Student: The target is a bacterial YtkA-like domain-containing protein.

Target sequence: MKLLSLLFTLALSLSALNASAFEQEAQSRATTVKLSSEKPLVVGNNTIVFQIFRDGKATSGDTVTIKSFMPAMPGMPYMDFKEAAKELGDGRYESVVNFSMSGTWQIHIFITSSDGKKYRVKTSINL

Starting minibinder sequence: DEEFERLFREEFRRFGRFYLYDEDEGGGAEYENADDEEEEARRFREIVEQIRRYYRRYYDEMQRLRRQQQQ

Predicted structure:
């Protein structure tokens, strides 16, 4: 009993050490992307980690591009940002994502696997 | 607020298709995980609401400025 309780306490501590200020999950069919950031998202540049799973398995060797955009509206021009992500391992890909103003941004995650197949996951971020 | 709704519908007709599709993106068929029709409709509604909230703020600001000019 005491050893099991200690292991449970240790697991909670490890989870707290890995806590992110921002987390979000997006899924399209068998492809899941978990977004996270160590810092709260802000207007400007944000470092975001995209962890990609395909059929429940973390991917490797994907070419990943991130697009954030806000559509054109009266008095506000179309705004977008595109950036290639850098592979970190364990299905994690890191990118700088810029938001030029607050509001709802559309996020498109473009994934090309090493065998050339293409996947896309869409989500939105409010800031 | 029927004036706002009419103006919003007019503006959305002009710009609506740009809100769902990026010009340089391929169509859904290029992707192994293309969304189904229900998911696409849900995303469309979310984007419409985003634009509507922005246009509401813009409309309200313009009405505030008009009231200032009348004083």
């Amino acid at each position: 009993m005491k050893l099991l309780s200690l292991l449970f306490t240790l697991a909670l501590s490890l989870s707290a050490l890995n806590a992110s200020a921002f987390e979000q999950e997006a899924q399209s069919r068998a492809t899941t992307v978990k977004l996270s950031s160590e810092k709260p998202l802000v207007v400007g540049n944000n470092t975001i980690v995209f962890q990609i799973f395909r059929d429940g398995k973390a991917t490797s060797g994907d070419t990943v591009t991130i697009k954030s955009f806000m559509p054109a509206m009266p008095g506000m021009p179309y705004m977008d940002f595109k950036e290639a992500a850098k592979e970190l391992g364990d299905g994690r890909y890191e990118s700088v994502v810029n938001f030029s103003m607050s509001g709802t941004w559309q996020i498109h995650i473009f994934i090309t696997s090493s065998d050339g197949k293409k996947y896309r996951v869409k989500t939105s971020i409010n800031l | 607020d029927e004036e706002f709704e009419r103006l919003f519908r007019e503006e959305f007709r002009r710009f609506g298709r740009f809100y769902l599709y990026d010009e340089d993106e391929g169509g859904g068929a290029e992707y192994e995980n293309a969304d189904d029709e229900e998911e696409e409709a849900r995303r469309f509604r979310e984007i419409v609401e985003q634009i509507r909230r922005y246009y509401r703020r813009y409309y309200d600001e313009m009405q505030r400025l008009r009231r200032q000019q009348q004083q």

Tutor: Every structure and outcome here is predicted, and none comes from a measurement.

Student: What does E25D do to the starting binder?

Tutor: It leaves predicted binding about the same. The substitution shortens an acidic side chain in a binder loop by one carbon. Neither version can be placed on the target reliably, so there are no trustworthy contacts to compare, and the starting sequence remains the working design.

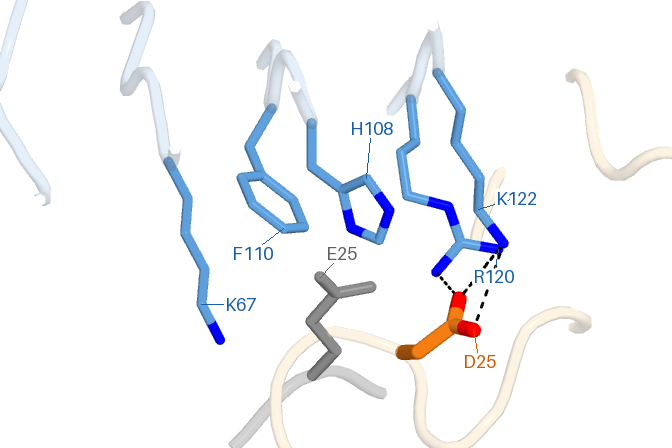
E25D near target K67, H108, F110, R120 and K122, with the old side chain gray, the new one orange and target residues blue. Dashes in these pictures mark polar contacts in a single prediction; the text goes by what most predictions agree on, which may be fewer bonds.

Student: And F18R, in the binder's first helix?

Tutor: That mutant is a far better predicted binder. With phenylalanine the binder's placement is uncertain, whereas with arginine it takes up a defined position, R18 lying against target Y78. Arginine can rest its long side chain on an aromatic ring while keeping its charged tip in water, which may suit this spot, though one contact hardly explains so large a gain. F18R enters the working design.

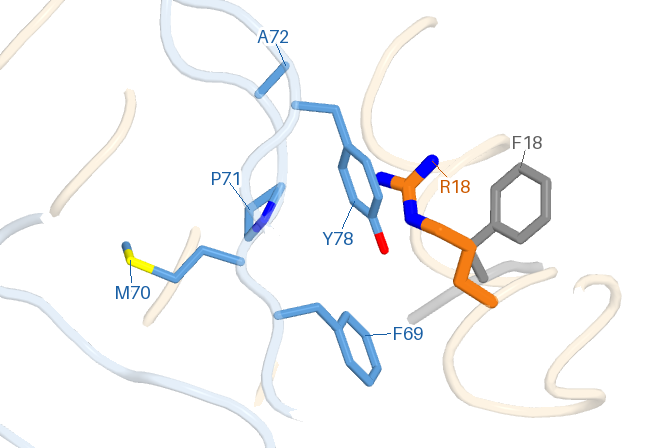
F18R beside target F69, P71 and Y78, with the old binder superimposed on the new pose.

Student: What about D35E in the loop?

Tutor: It gives a better predicted binder. Binder D35 hydrogen-bonds to target S28, and E35 keeps that bond while adding one to the backbone of target R29. The charge is unchanged, so the benefit probably comes from the longer reach of glutamate. The working design now carries F18R/D35E.

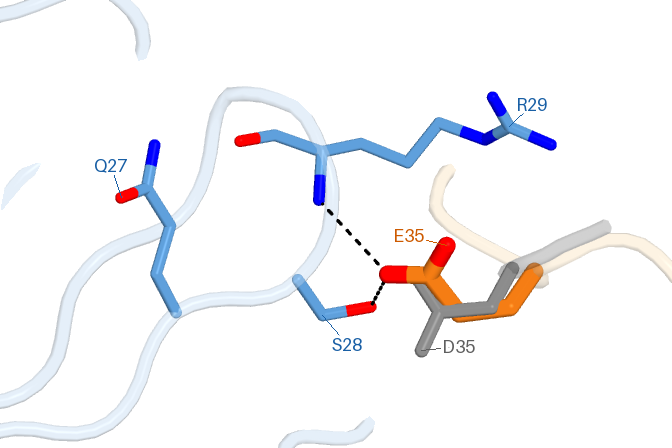
D35E with target Q27, S28 and R29.

Student: How does the double substitution N33Y/Y58W fare?

Tutor: It is a far poorer predicted binder. In the binder's loop, N33 hydrogen-bonds to target S28 and the backbone of target R120. Tyrosine still touches target R29 and Y119 but makes none of those bonds. In the second helix, binder Y58 nestles against target M73, P74, M76 and M101, of which tryptophan retains only M73 and P74. Binder E35 also loses its bond to target S28. Both sites give something up, so the blame cannot be assigned to either alone.

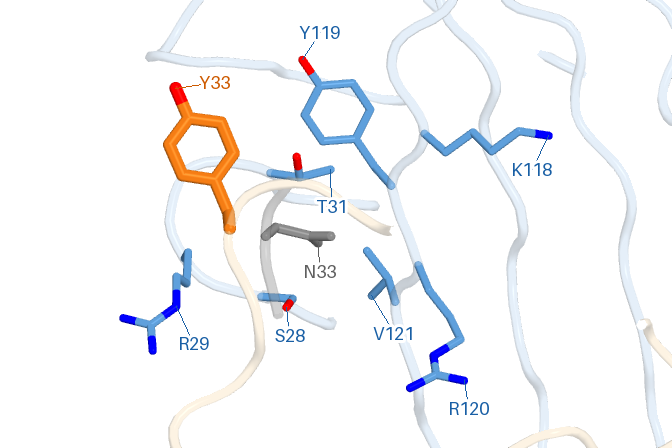
N33Y among target S28, R29, Y119 and R120.

Student: What happens with D22W, another loop substitution?

Tutor: The result is a much poorer predicted binder. Binder D22 forms salt bridges with target K67 and R120 and a hydrogen bond with target H108. Tryptophan lies against target K67, F69 and F110 instead. A carboxylate fits naturally between two positive side chains, and the new nonpolar contact apparently cannot replace that pairing.

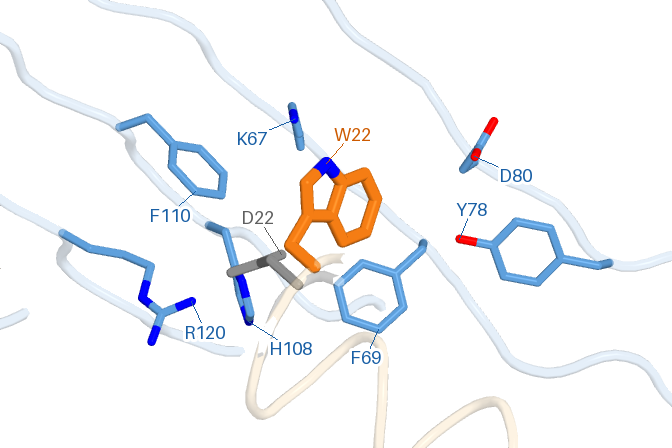
D22W with target K67, F69, H108, F110 and R120.

Student: And Y58R in the second helix?

Tutor: This too is a far poorer predicted binder. The tyrosine ring sits among the target's methionines and P74, while arginine finds no lasting partner. The binder shifts, its E11 leaving target P71 and A72 as its E25 picks up target H108 and R120. The methionine-rich patch seems a poor home for a charged side chain.

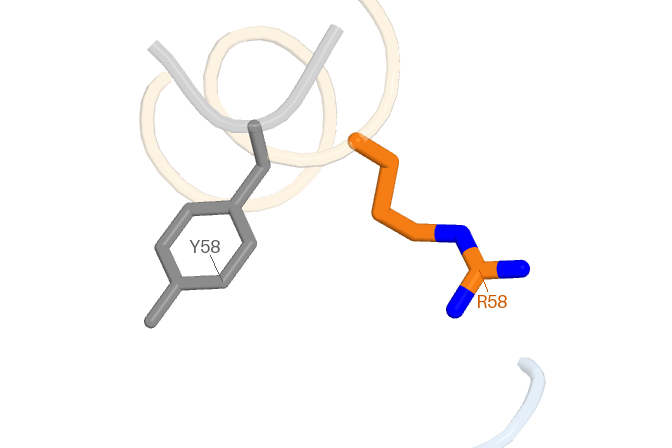
Y58R, with the old binder overlaid on the new pose.

Student: What does D22I do?

Tutor: It makes a far poorer predicted binder, one whose position on the target is no longer dependable. Isoleucine cannot supply the salt bridges or the side-chain hydrogen bond of binder D22. Since two hydrophobic residues of very different size both do badly, losing the carboxylate is the likely common cause.

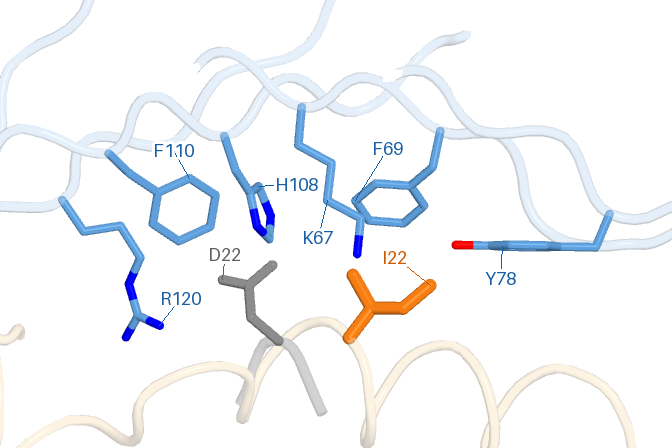
D22I near target K67, H108, F110 and R120.

Student: Suppose two substitutions are combined as R18E/D22W?

Tutor: Again the mutant is a much poorer predicted binder. Binder E18 keeps the contact with target Y78, adds one with target F69 and forms a salt bridge to target K67. Binder W22, however, lacks the polar bonds of aspartate. D22W is very costly by itself, so this shows that R18E does not rescue it, and says little about R18E alone.

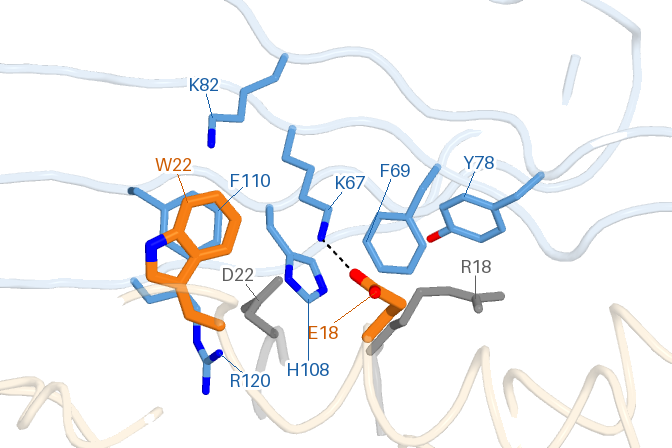
R18E/D22W with target K67, F69, Y78, K82 and F110.

Student: How about N33D?

Tutor: It is a poorer predicted binder. Aspartate is nearly the same shape as asparagine, and binder residue 33 still bonds through its backbone to target S28 and still reaches the backbone of target R120. Its side-chain bond to target S28 gives way to one with target T31, and binder I51 loses touch with target T104. The neutral amide, which can both donate and accept hydrogen bonds, may fit this site more closely.

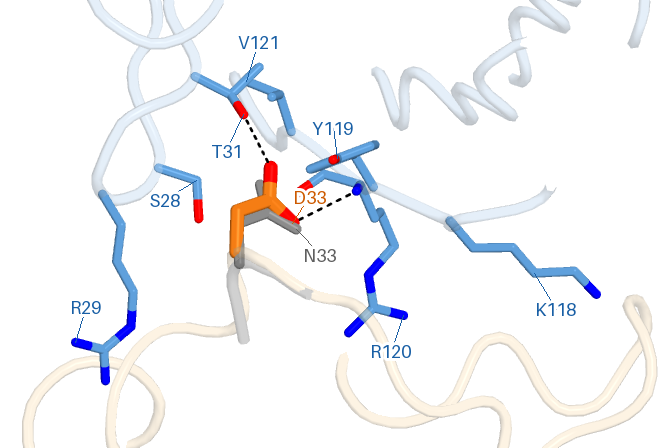
N33D beside target S28, T31, Y119 and R120.

Student: And next door in the loop, A34E?

Tutor: A far poorer predicted binder results. Alanine and glutamate both bond to target R29 through their own backbone, so the direct contact does not explain it. The losses lie elsewhere: binder N33 drops a bond to target S28, binder E35 drops its bond to target R29, and binder E25 no longer rests on target K82. Another negative charge between binder E32 and E35 may unsettle the loop.

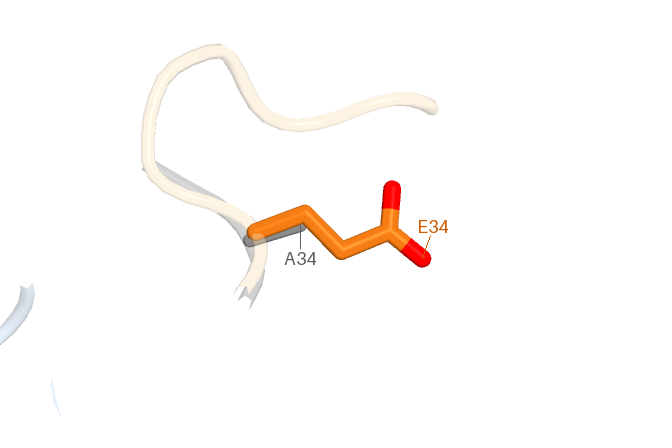
The binder's A34E substitution in close-up.

Student: What is the effect of Y21F, in the first helix?

Tutor: Predicted binding is essentially unchanged. Binder Y21 only grazes target R120, and phenylalanine makes no consistent contact, so the hydroxyl appears to matter little. The working design stays at F18R/D35E.

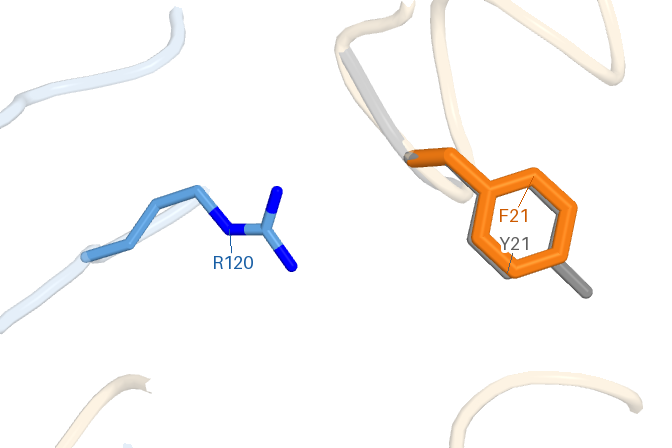
Y21F with target R120.

Student: What comes of A34I/Y54E?

Tutor: This pair yields a better predicted binder. Binder I34 keeps the backbone bond to target R29. In the second helix, binder Y54 merely leans on target G103, whereas E54 hydrogen-bonds to both the backbone and the side chain of target T104. Binder Q50 gains a bond to that threonine too, although some contacts go, including the one from binder E35 to target R29. The polar network around target T104 is a plausible source of the gain, but neither substitution appears alone. Both join the working design.

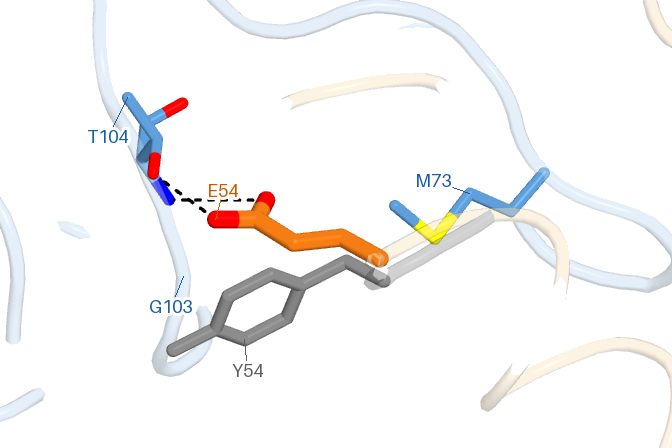
Y54E near target M73, G103 and T104.

Student: On that background, how does F15L/N33D do?

Tutor: It is a far poorer predicted binder, with no reliable placement on the target. In the working design, F15 of the first helix fits against target F69, P71 and Q106, while binder N33 bonds to target S28 and R120. N33D alone does less harm on the earlier background, which suggests that trading the ring for leucine adds to the damage, though the different backgrounds leave that uncertain.

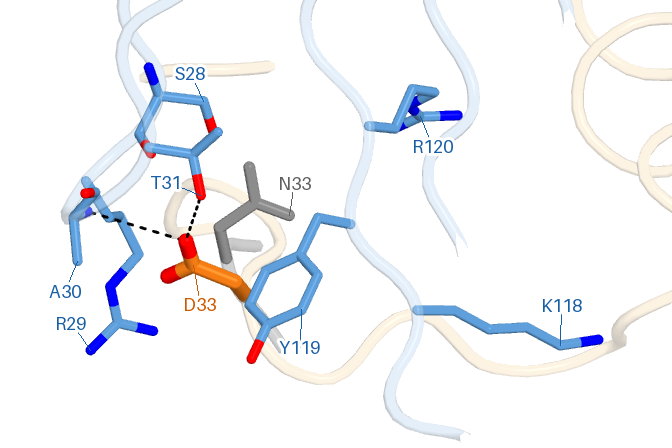
N33D with target S28, R29, T31, Y119 and R120.

Student: And Y59N in the second helix?

Tutor: That one is a poorer predicted binder. Binder Y59 only brushes target P74, and asparagine holds no stable contact. Its neighbor Y58, however, comes away from target M73 and P74, a loss that new bonds from binder L20 and D22 apparently do not offset. Binder Y59 may help indirectly, by keeping the adjacent ring seated.

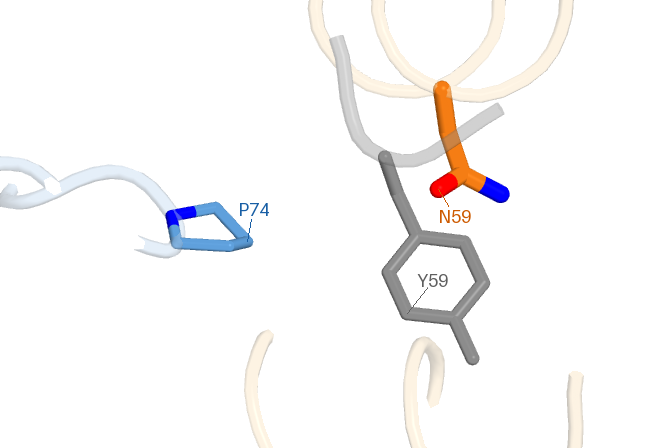
Y59N beside target P74.

Student: What about F15D?

Tutor: The mutant is a much poorer predicted binder. Aspartate still touches target P71 and gains a hydrogen bond to the backbone of target A72, but it gives up the ring's contacts with target F69 and Q106. Binder E11 also loses its own bond to target A72. Together with the leucine mutant, this suggests that the surface formed by target F69 and P71 prefers a broad aromatic partner.

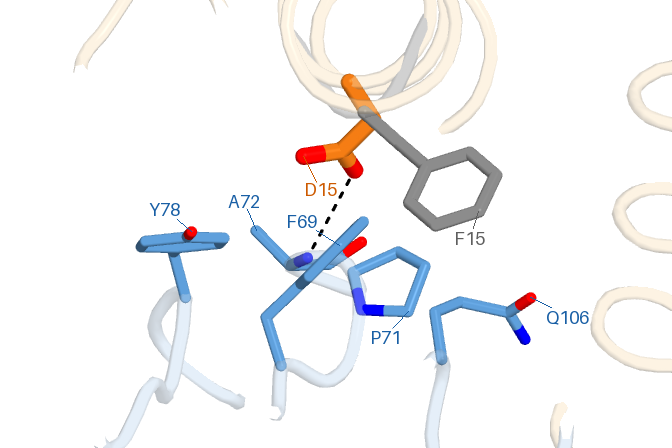
F15D among target F69, P71, A72 and Q106.

Student: How does E25D behave in the present working design?

Tutor: It is an equally good predicted binder, or close to it. Both acids form salt bridges with target K67 and K82, and the shorter one loses only the contact with target F110. Charge seems to count for more than length here. The working design keeps E25.

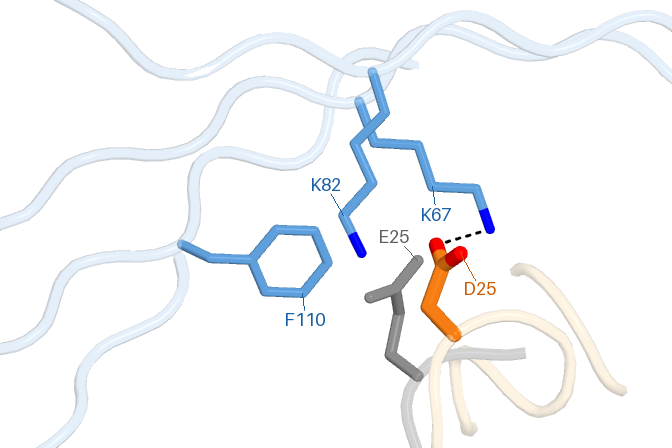
E25D with target K67, K82 and F110.

Student: And E11H, in the first helix?

Tutor: It produces a far poorer predicted binder. Binder E11 lies along target P71 and A72 and bonds to the latter's backbone. Histidine keeps that bond but sits against target M73 and P74. Binder Y19 now reaches target P71 and A72, while binder F15 loses its hold on target F69, P71 and Q106. The cost probably comes from reseating the helix and dislodging that phenylalanine.

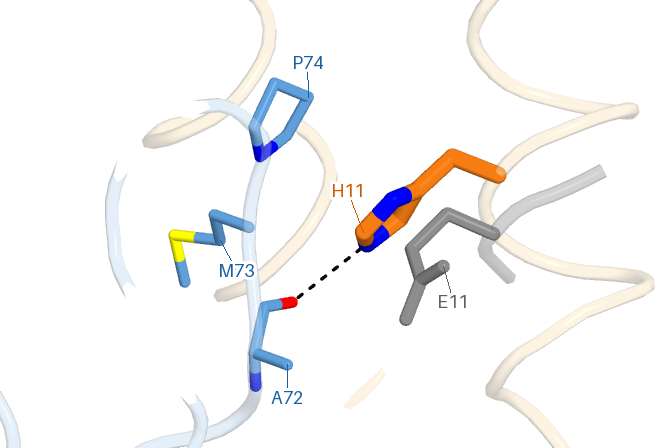
E11H near target A72, M73 and P74, with the old binder superimposed on the new pose.

Student: Which design ranks highest overall?

Tutor: The one carrying F18R/A34I/D35E/Y54E, a far better predicted binder than the start, with a confidently modelled interface.

Final sequence: DEEFERLFREEFRRFGRRYLYDEDEGGGAEYENIEDEEEEARRFREIVEQIRREYRRYYDEMQRLRRQQQQ

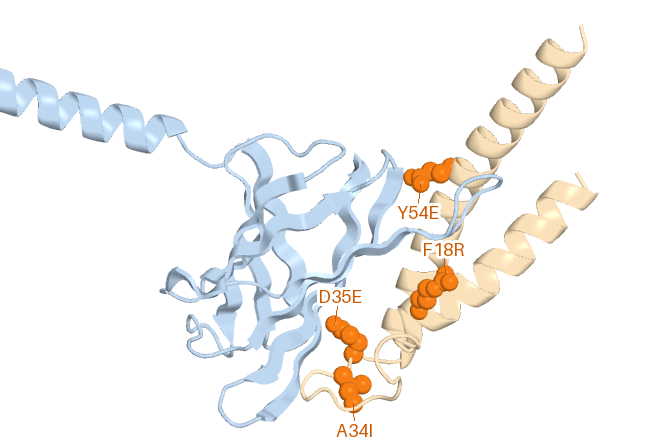
The whole final complex, with the target pale blue, the binder pale orange and the side chains of F18R/A34I/D35E/Y54E as orange spheres.

Student: So what does this target want from a binder?

Tutor: On the helices, the predictions favor aromatic rings against the target's nonpolar patches: binder F15 on target F69 and P71, and binder Y58 on target M73, P74 and M76, with binder Y59 beside it. They also favor glutamate at binder position 11 by target A72, and arginine at binder position 18 by target Y78. Facing target T104, hydrogen-bonding glutamate is preferred at binder position 54, at least together with I34.

In the binder's loop, they favor acids opposite the target's basic K67, K82 and R120, with aspartate at position 22 and either acid at 25. Further along, binder N33 and E35 supply hydrogen bonds to target S28.

They argue against hydrophobic residues at binder position 22, aspartate at 15, histidine at 11, arginine at 58, asparagine at 59 and added negative charge at 33 or 34. Acidic side chains seem to help only in particular places, and a new local contact is no gain in predicted binding if it displaces more useful ones nearby.